Student: The target is an Hpt domain-containing protein from an unclassified Labrys.

Target sequence: MARLRLRFVDRARDQLDALRTLAKDLATSTREDHADLVRIAHSLSGASGTFGFPEVSRCAFELETALTTPDGADPAAIRRHLAVLITELEAALG

Starting nanobody, numbered sequentially along the chain: EVQLVESGGGLVQAGGSLRLSCVASGIISSTNAMAWYRQPPGNERDWVATILRDGTLEADSVKGRFTVSRDNAKNTLYLQMNSLEPEDTATYYCWDARNRIWGQGTLVTVSS

The two are predicted to dock like this:
């Protein structure tokens, strides 16, 4: 258990760095392909609760949901959900 | 135990400026992620800005107008609000994400 949690935290730190980069890119881009962002959000949504980070899991789920909505992704909503996830993940990983 | 107390709210005309303060009782790390949220009348709390160890994030609706900053010597988080609009009317809350603590809120009313 301790080894698996340590691996999760190490991966989550790498994912946090990637999320910060993606947030910067979204601020300067109109691209519609969010594959990397969906993959990270899905990963955090599935794993964070298991390792004691339920708010990260919830925020990641909300971001994934916004990215995959049938009505089409709203760029402003994506940026907001991403910023909230980054805030929670930074706090969790300290 | 950390407690957060906001101040600086009030009534201001559109186009005006206010600076909100959030003072932490107790010791907070300069690396804690802290944020401002706001709750407009009749609506849910919505994220405004975050200060991180190495940078800041701002909501699209306030970018270029609001600046979040921190004075670690005073255990204080700031929100500088410029070019205020009636849509900025809300109760503003300070949030410490690590300790999961909200302040009591400070009311900002922007009149047209």
């Amino acid at each position: 258990m301790a080894r698996l949690r340590l691996r999760f935290v190490d991966r989550a730190r790498d994912q946090l760095d990637a999320l910060r980069t993606l947030a910067k890119d979204l601020a300067t881009s109109t691209r519609e392909d969010h594959a990397d962002l969906v993959r990270i959000a899905h990963s955090l949504s599935g794993a964070s609760g298991t390792f004691g980070f339920p708010e990260v899991s919830r925020c990641a789920f909300e971001l994934e949901t916004a990215l995959t909505t049938p009505d089409g992704a709203d760029p402003a909503a994506i940026r907001r959900h991403l910023a909230v996830l980054i805030t929670e993940l930074e706090a969790a990983l300290g | 135990e950390v407690q957060l107390v906001e101040s600086g709210g009030g009534l201001v005309q559109a186009g005006g400026s206010l600076r909100l303060s959030c003072v932490a009782s107790g010791i907070i790390s300069s690396t804690n992620a802290m944020a401002w949220y706001r709750q407009p009348p009749g609506n849910e709390r919505d994220w405004v800005a975050t200060i991180l160890r190495d940078g800041t994030l701002e909501a699209d609706s306030v970018k270029g107008r609001f600046t979040v900053s921190r004075d670690n010597a005073k255990n204080t988080l700031y929100l500088q609000m410029n070019s205020l609009e009636p849509e900025d009317t809300a109760t503003y809350y300070c949030w410490d994400a690590r300790n999961r603590i909200w302040g009591q809120g400070t009311l900002v009313t922007v009149s047209s």

Tutor: All the structures and binding effects here come from computation, not from measurement.

Student: The first mutant is S29→D + R98→K. S29, in the binder's CDR1, has no steady contact with the target, and R98, in CDR3, only brushes target A91 and G94. What happens?

Tutor: Predicted affinity is essentially unchanged, so the starting design remains the parent. D29 makes no steady contact either, and K98 just grazes A91. Both positions seem too peripheral for these edits to matter.

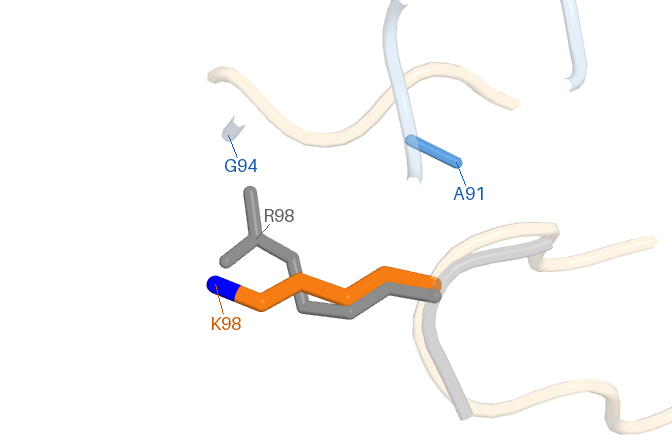
R98→K near target A91 and G94, with the old side chain in gray, the new one in orange and target residues in blue. Throughout, dashed lines are the polar contacts of just the one model drawn; the description keeps to bonds found in a majority of the models.

Student: What about T50→I + L57→M, both in CDR2? T50 hydrogen-bonds to target T87 and packs against it, while L57 rests on target A83 and I86.

Tutor: Predicted affinity decreases sharply, and the mutant has no reliable binding pose. Isoleucine lacks the hydroxyl that can bond to T87, which is a plausible cause, although the methionine's share cannot be separated out.

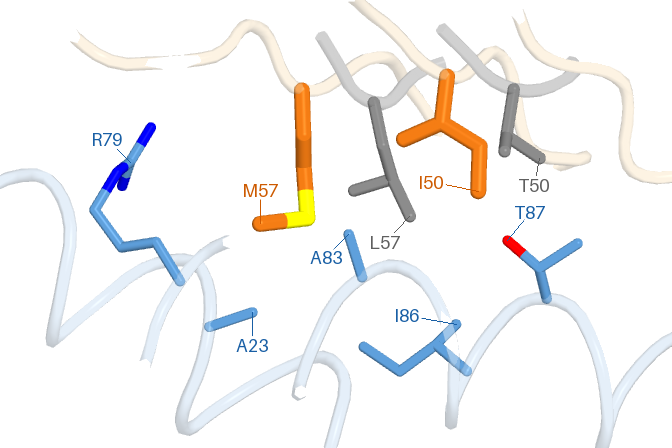
T50→I + L57→M with target A83, I86 and T87.

Student: Next is A33→K + R100→H. A33, in CDR1, lies against target E90. R100, in CDR3, packs on target E55 and forms salt bridges with E55 and E88.

Tutor: There is a large decrease in predicted affinity, with no trustworthy placement on the target. Histidine is shorter than arginine and mostly uncharged, so it probably cannot hold those glutamates. Lysine may also be too long for position 33.

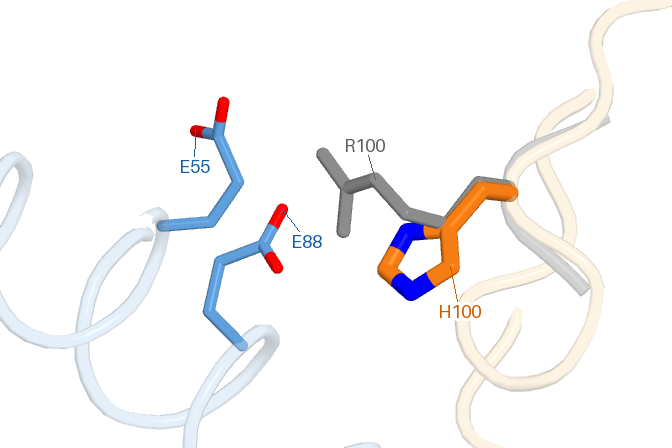
R100→H, overlaid on the parent's pose, with target E55 and E88.

Student: And A97→F alone? This CDR3 alanine makes only slight contact with target T87 and A91.

Tutor: That edit is enough to decrease predicted affinity steeply and leave the pose uncertain. There is probably too little room for a phenyl ring against the target helix. Light contact need not mean spare space.

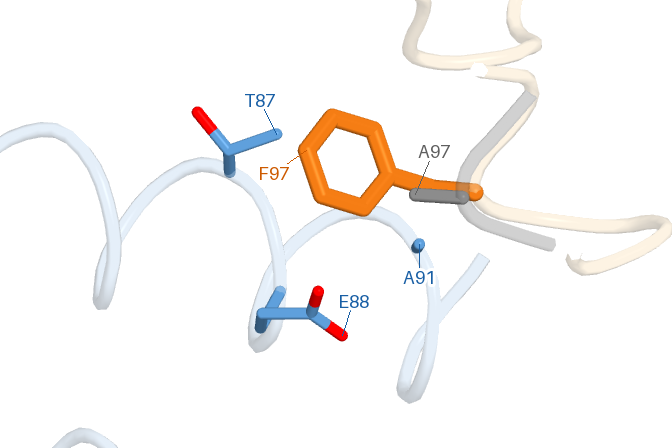
A97→F, overlaid on the parent's pose, with target T87, E88 and A91.

Student: How does A33→K + R100→N fare? Again the old residues are the alanine against target E90 and the arginine bridging E55 and E88.

Tutor: Predicted affinity decreases heavily, and no dependable pose emerges. Neutral asparagine cannot form salt bridges. Lysine might look like a good partner for E90, but it evidently fails to rescue this mutant, and it may add crowding.

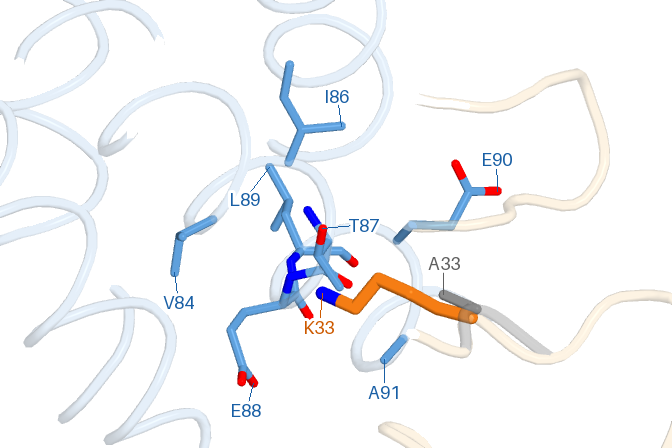
A33→K, overlaid on the parent's pose, with target T87, E90 and A91.

Student: Suppose the only edit is T50→Y, replacing the threonine that hydrogen-bonds to target T87.

Tutor: The predicted affinity decreases greatly, with the pose unresolved. Tyrosine has a hydroxyl too, but carries it at the far end of a large ring. I infer that position 50 needs its polar group close to the backbone.

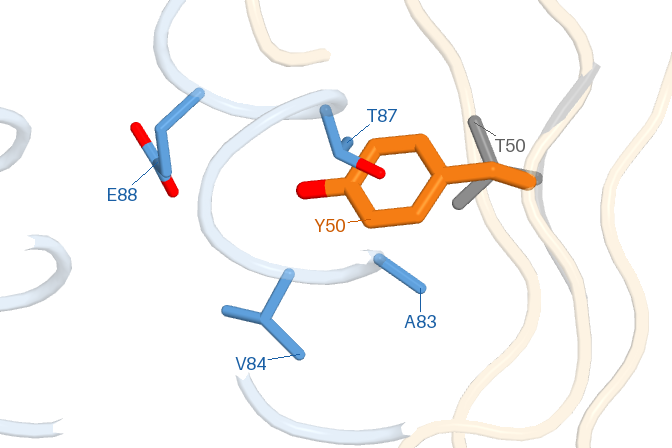
T50→Y, overlaid on the parent's pose, with target A83, V84 and T87.

Student: What does R100→A do by itself? It removes the side chain that pairs with target E55 and E88.

Tutor: It brings a large decrease in predicted affinity, and the nanobody has no convincing placement. This isolates R100, whose reach and charge appear to anchor CDR3. Losing it could suffice to explain the earlier mutants that replaced it.

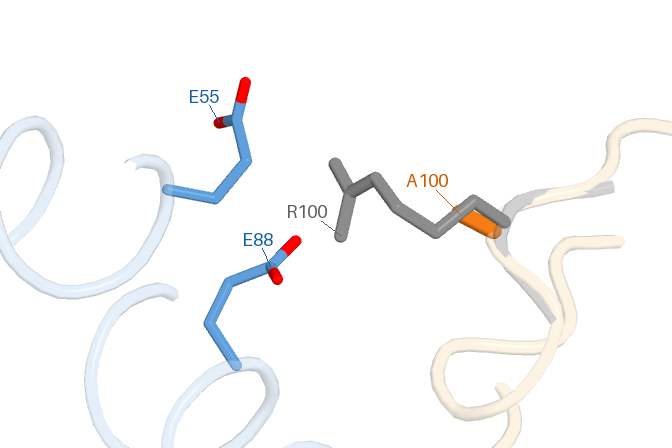
R100→A, overlaid on the parent's pose, with target E55 and E88.

Student: Now R53→Y + A97→L. R53, in CDR2, grazes target E90, and A97 sits lightly by T87 and A91.

Tutor: Predicted affinity decreases steeply, without a reliable pose. Leucine may crowd position 97, as phenylalanine seemed to, but the tyrosine could contribute as well.

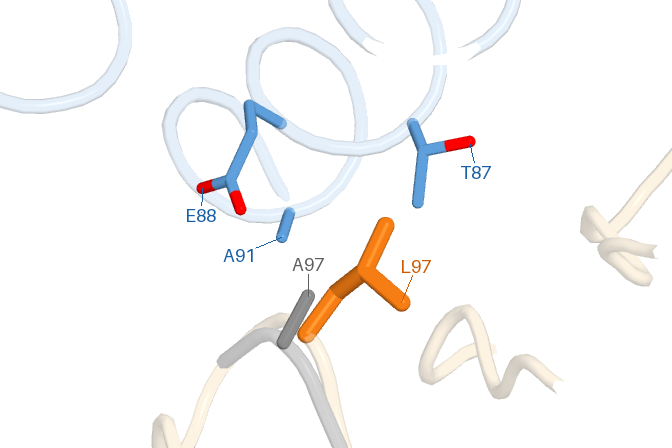
A97→L, overlaid on the parent's pose, with target T87, E88 and A91.

Student: Take A33→V + R100→N, changing the residue beside target E90 and the one paired with E55 and E88.

Tutor: The result is a sharp decrease in predicted affinity and an uncertain pose. The missing arginine is a sufficient explanation, so we learn little about valine at 33.

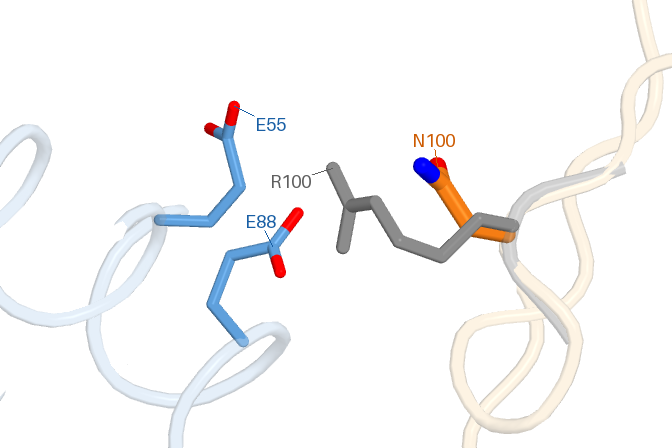
R100→N, overlaid on the parent's pose, with target E55 and E88.

Student: What of A35→K + L57→K? Binder A35 is in faint contact with target T87, and L57 covers A83 and I86.

Tutor: Predicted affinity decreases by a wide margin, and no credible pose remains. One lysine may be squeezed in near T87, while the other brings charge to a nonpolar patch. Either could be responsible.

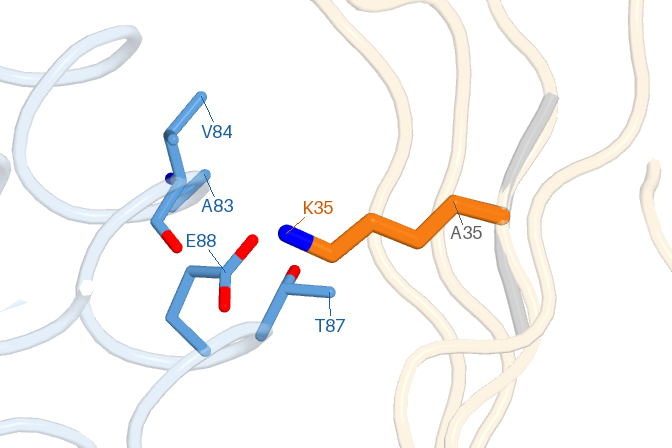
A35→K, overlaid on the parent's pose, with target V84, T87 and E88.

Student: Then comes A33→M + L52→R. A33 meets target E90, and L52, in CDR2, packs against I86 and E90.

Tutor: This pair decreases predicted affinity sharply and leaves the placement in doubt. Arginine replaces a compact hydrophobic contact and could bring positive charge near target R20, while methionine adds length at 33. The two effects cannot be told apart.

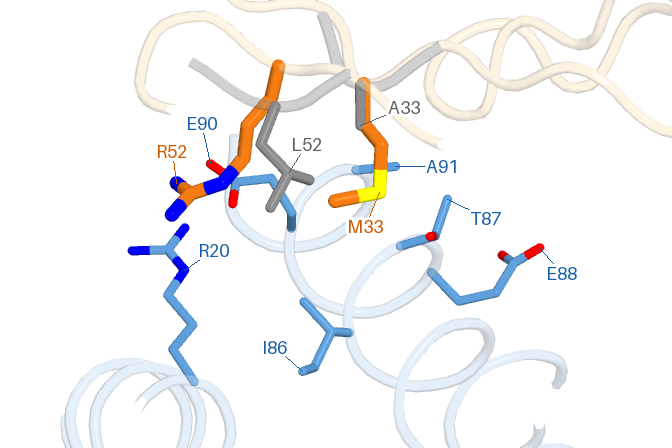
A33→M + L52→R, overlaid on the parent's pose, with target R20, I86, E90 and A91.

Student: How about T50→S + R98→H? T50 has its hydrogen bond and packing with target T87, and R98 skims A91 and G94.

Tutor: Predicted affinity increases, and this mutant becomes the parent. S50 keeps both interactions with T87, while H98 only brushes A91. Elsewhere, binder L52 now packs on T87, and R53 gains a salt bridge with E90. Dropping threonine's methyl group may let CDR2 settle against the helix, though neither edit is tested alone.

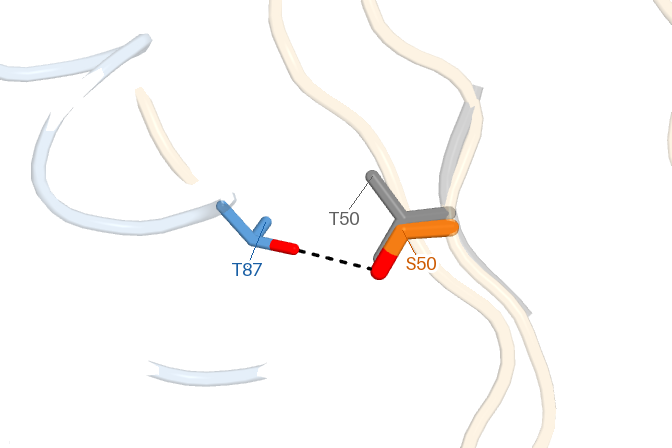
T50→S with target T87.

Student: On that parent, what does R53→K do? R53 has the salt bridge and a backbone hydrogen bond to target E90, and it lies close to target R20, which is also positive.

Tutor: It increases predicted affinity, so K53 is carried forward. The backbone hydrogen bond stays, while both the salt bridge and the close approach to R20 disappear. Relief from that repulsion apparently outweighs the lost pairing. A salt bridge has to be judged together with the charges around it.

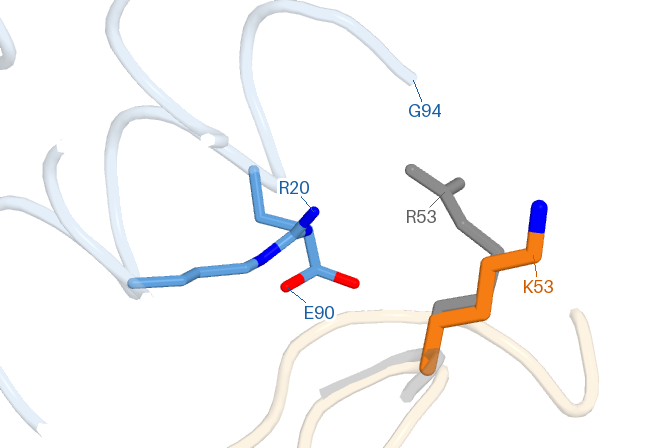
R53→K with target R20, E90 and G94.

Student: Next, L57→N + R100→K. L57 still lies on target A83 and I86, and R100 still bridges E55 and E88.

Tutor: A large decrease in predicted affinity follows, so the parent stays. N57 barely reaches A83 and loses I86. K100 packs on E55 but forms neither salt bridge, and new packing of binder W95 on E88 does not compensate. Positive charge alone seems unable to replace arginine's broad guanidinium group, though the lost hydrophobic contact may cost something too.

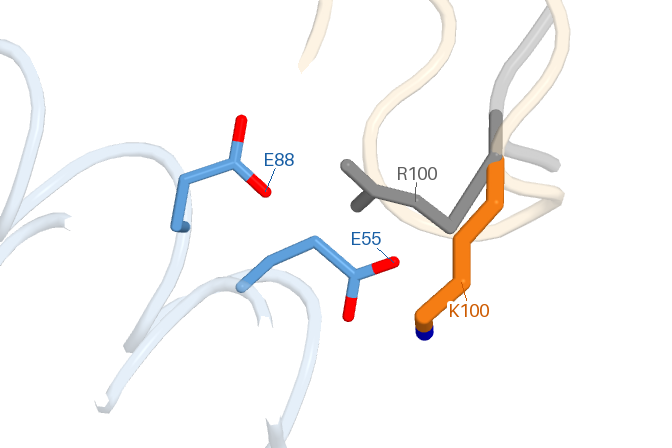
R100→K with target E55 and E88.

Student: And A33→P + L57→Y? In the current parent, A33 packs on target A91, and L57 on A83 and I86.

Tutor: Here predicted affinity increases, giving a new parent. P33 contacts both E90 and A91, and Y57 keeps A83 and I86 covered. Binder L52 gains packing on I86, K53 on E90 and D54 on R20, while S50 loses its packing on T87 and W95 its hydrogen bond to E88. Compact proline may steady CDR1, and tyrosine offers a broad face to the nonpolar patch, but the credit belongs to the pair.

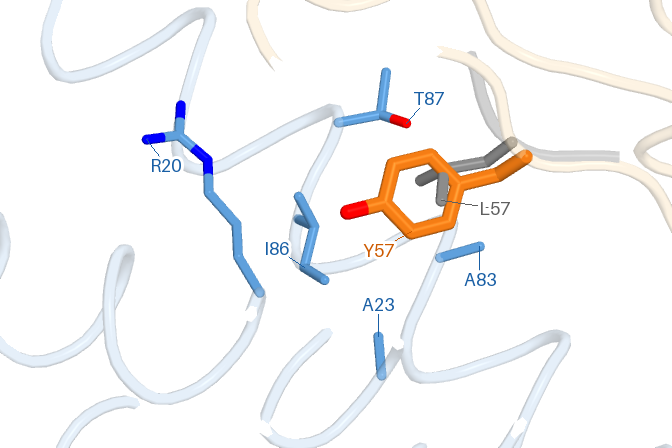
L57→Y with target A23, A83 and I86.

Student: What about A97→P + H98→K? A97 lightly touches target T87 and A91, and H98 grazes A91.

Tutor: Predicted affinity holds about level, and the parent is kept. P97 packs on A91, and K98 brushes A91 and G94. S50 and W95 recover the contacts they just lost, but L52 gives up I86 and K53 its packing on E90, so the changes may cancel. Proline seems compact enough for position 97.

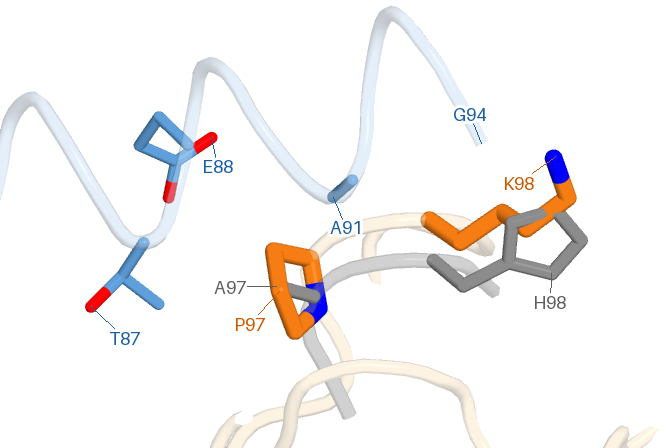
A97→P + H98→K with target T87, A91 and G94.

Student: Which design comes out best overall?

Tutor: The one carrying A33→P + T50→S + R53→K + L57→Y + R98→H. Its predicted affinity is far higher than the starting design's, and its interface is modelled with confidence.

Final sequence: EVQLVESGGGLVQAGGSLRLSCVASGIISSTNPMAWYRQPPGNERDWVASILKDGTYEADSVKGRFTVSRDNAKNTLYLQMNSLEPEDTATYYCWDAHNRIWGQGTLVTVSS

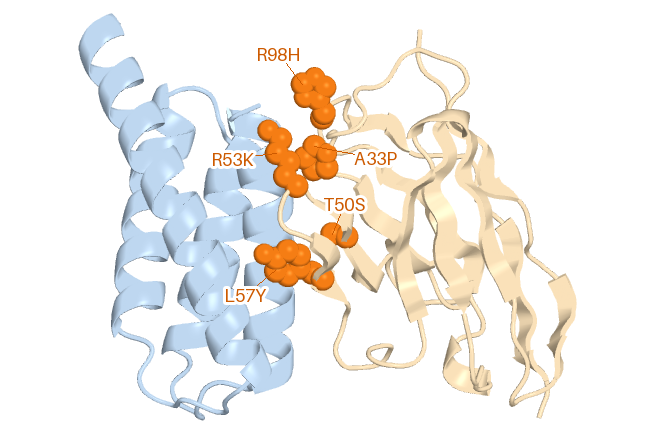
The final complex, with the target in pale blue, the binder in pale orange and the side chains that differ from the start as orange spheres.

Student: So what does this target want from a binder?

Tutor: The predictions favor close packing along the target helix from A83 to A91, with charge pairs around it. Arginine at binder position 100 holds target E55 and E88, and every mutant replacing it fares much worse. Position 50 suits a small hydroxyl side chain that bonds to T87, with serine in the best design.

That design covers I86, T87 and E90 with L52, A83 and I86 with Y57, and E90 and A91 with P33. At 53, lysine is favored over arginine, probably because it avoids target R20. Binder W47 packs on R80, A83 and V84, while D46, D54 and D60 pair with target R80, R20 and R79, respectively, although no edit tests those binder residues.

The predictions argue against bulk at 50 or 97 and, less certainly because the edits come in pairs, against long side chains at 33 or 35 and charged or small polar ones on the patch covered by 52 and 57. Positions 29 and 98 look more tolerant.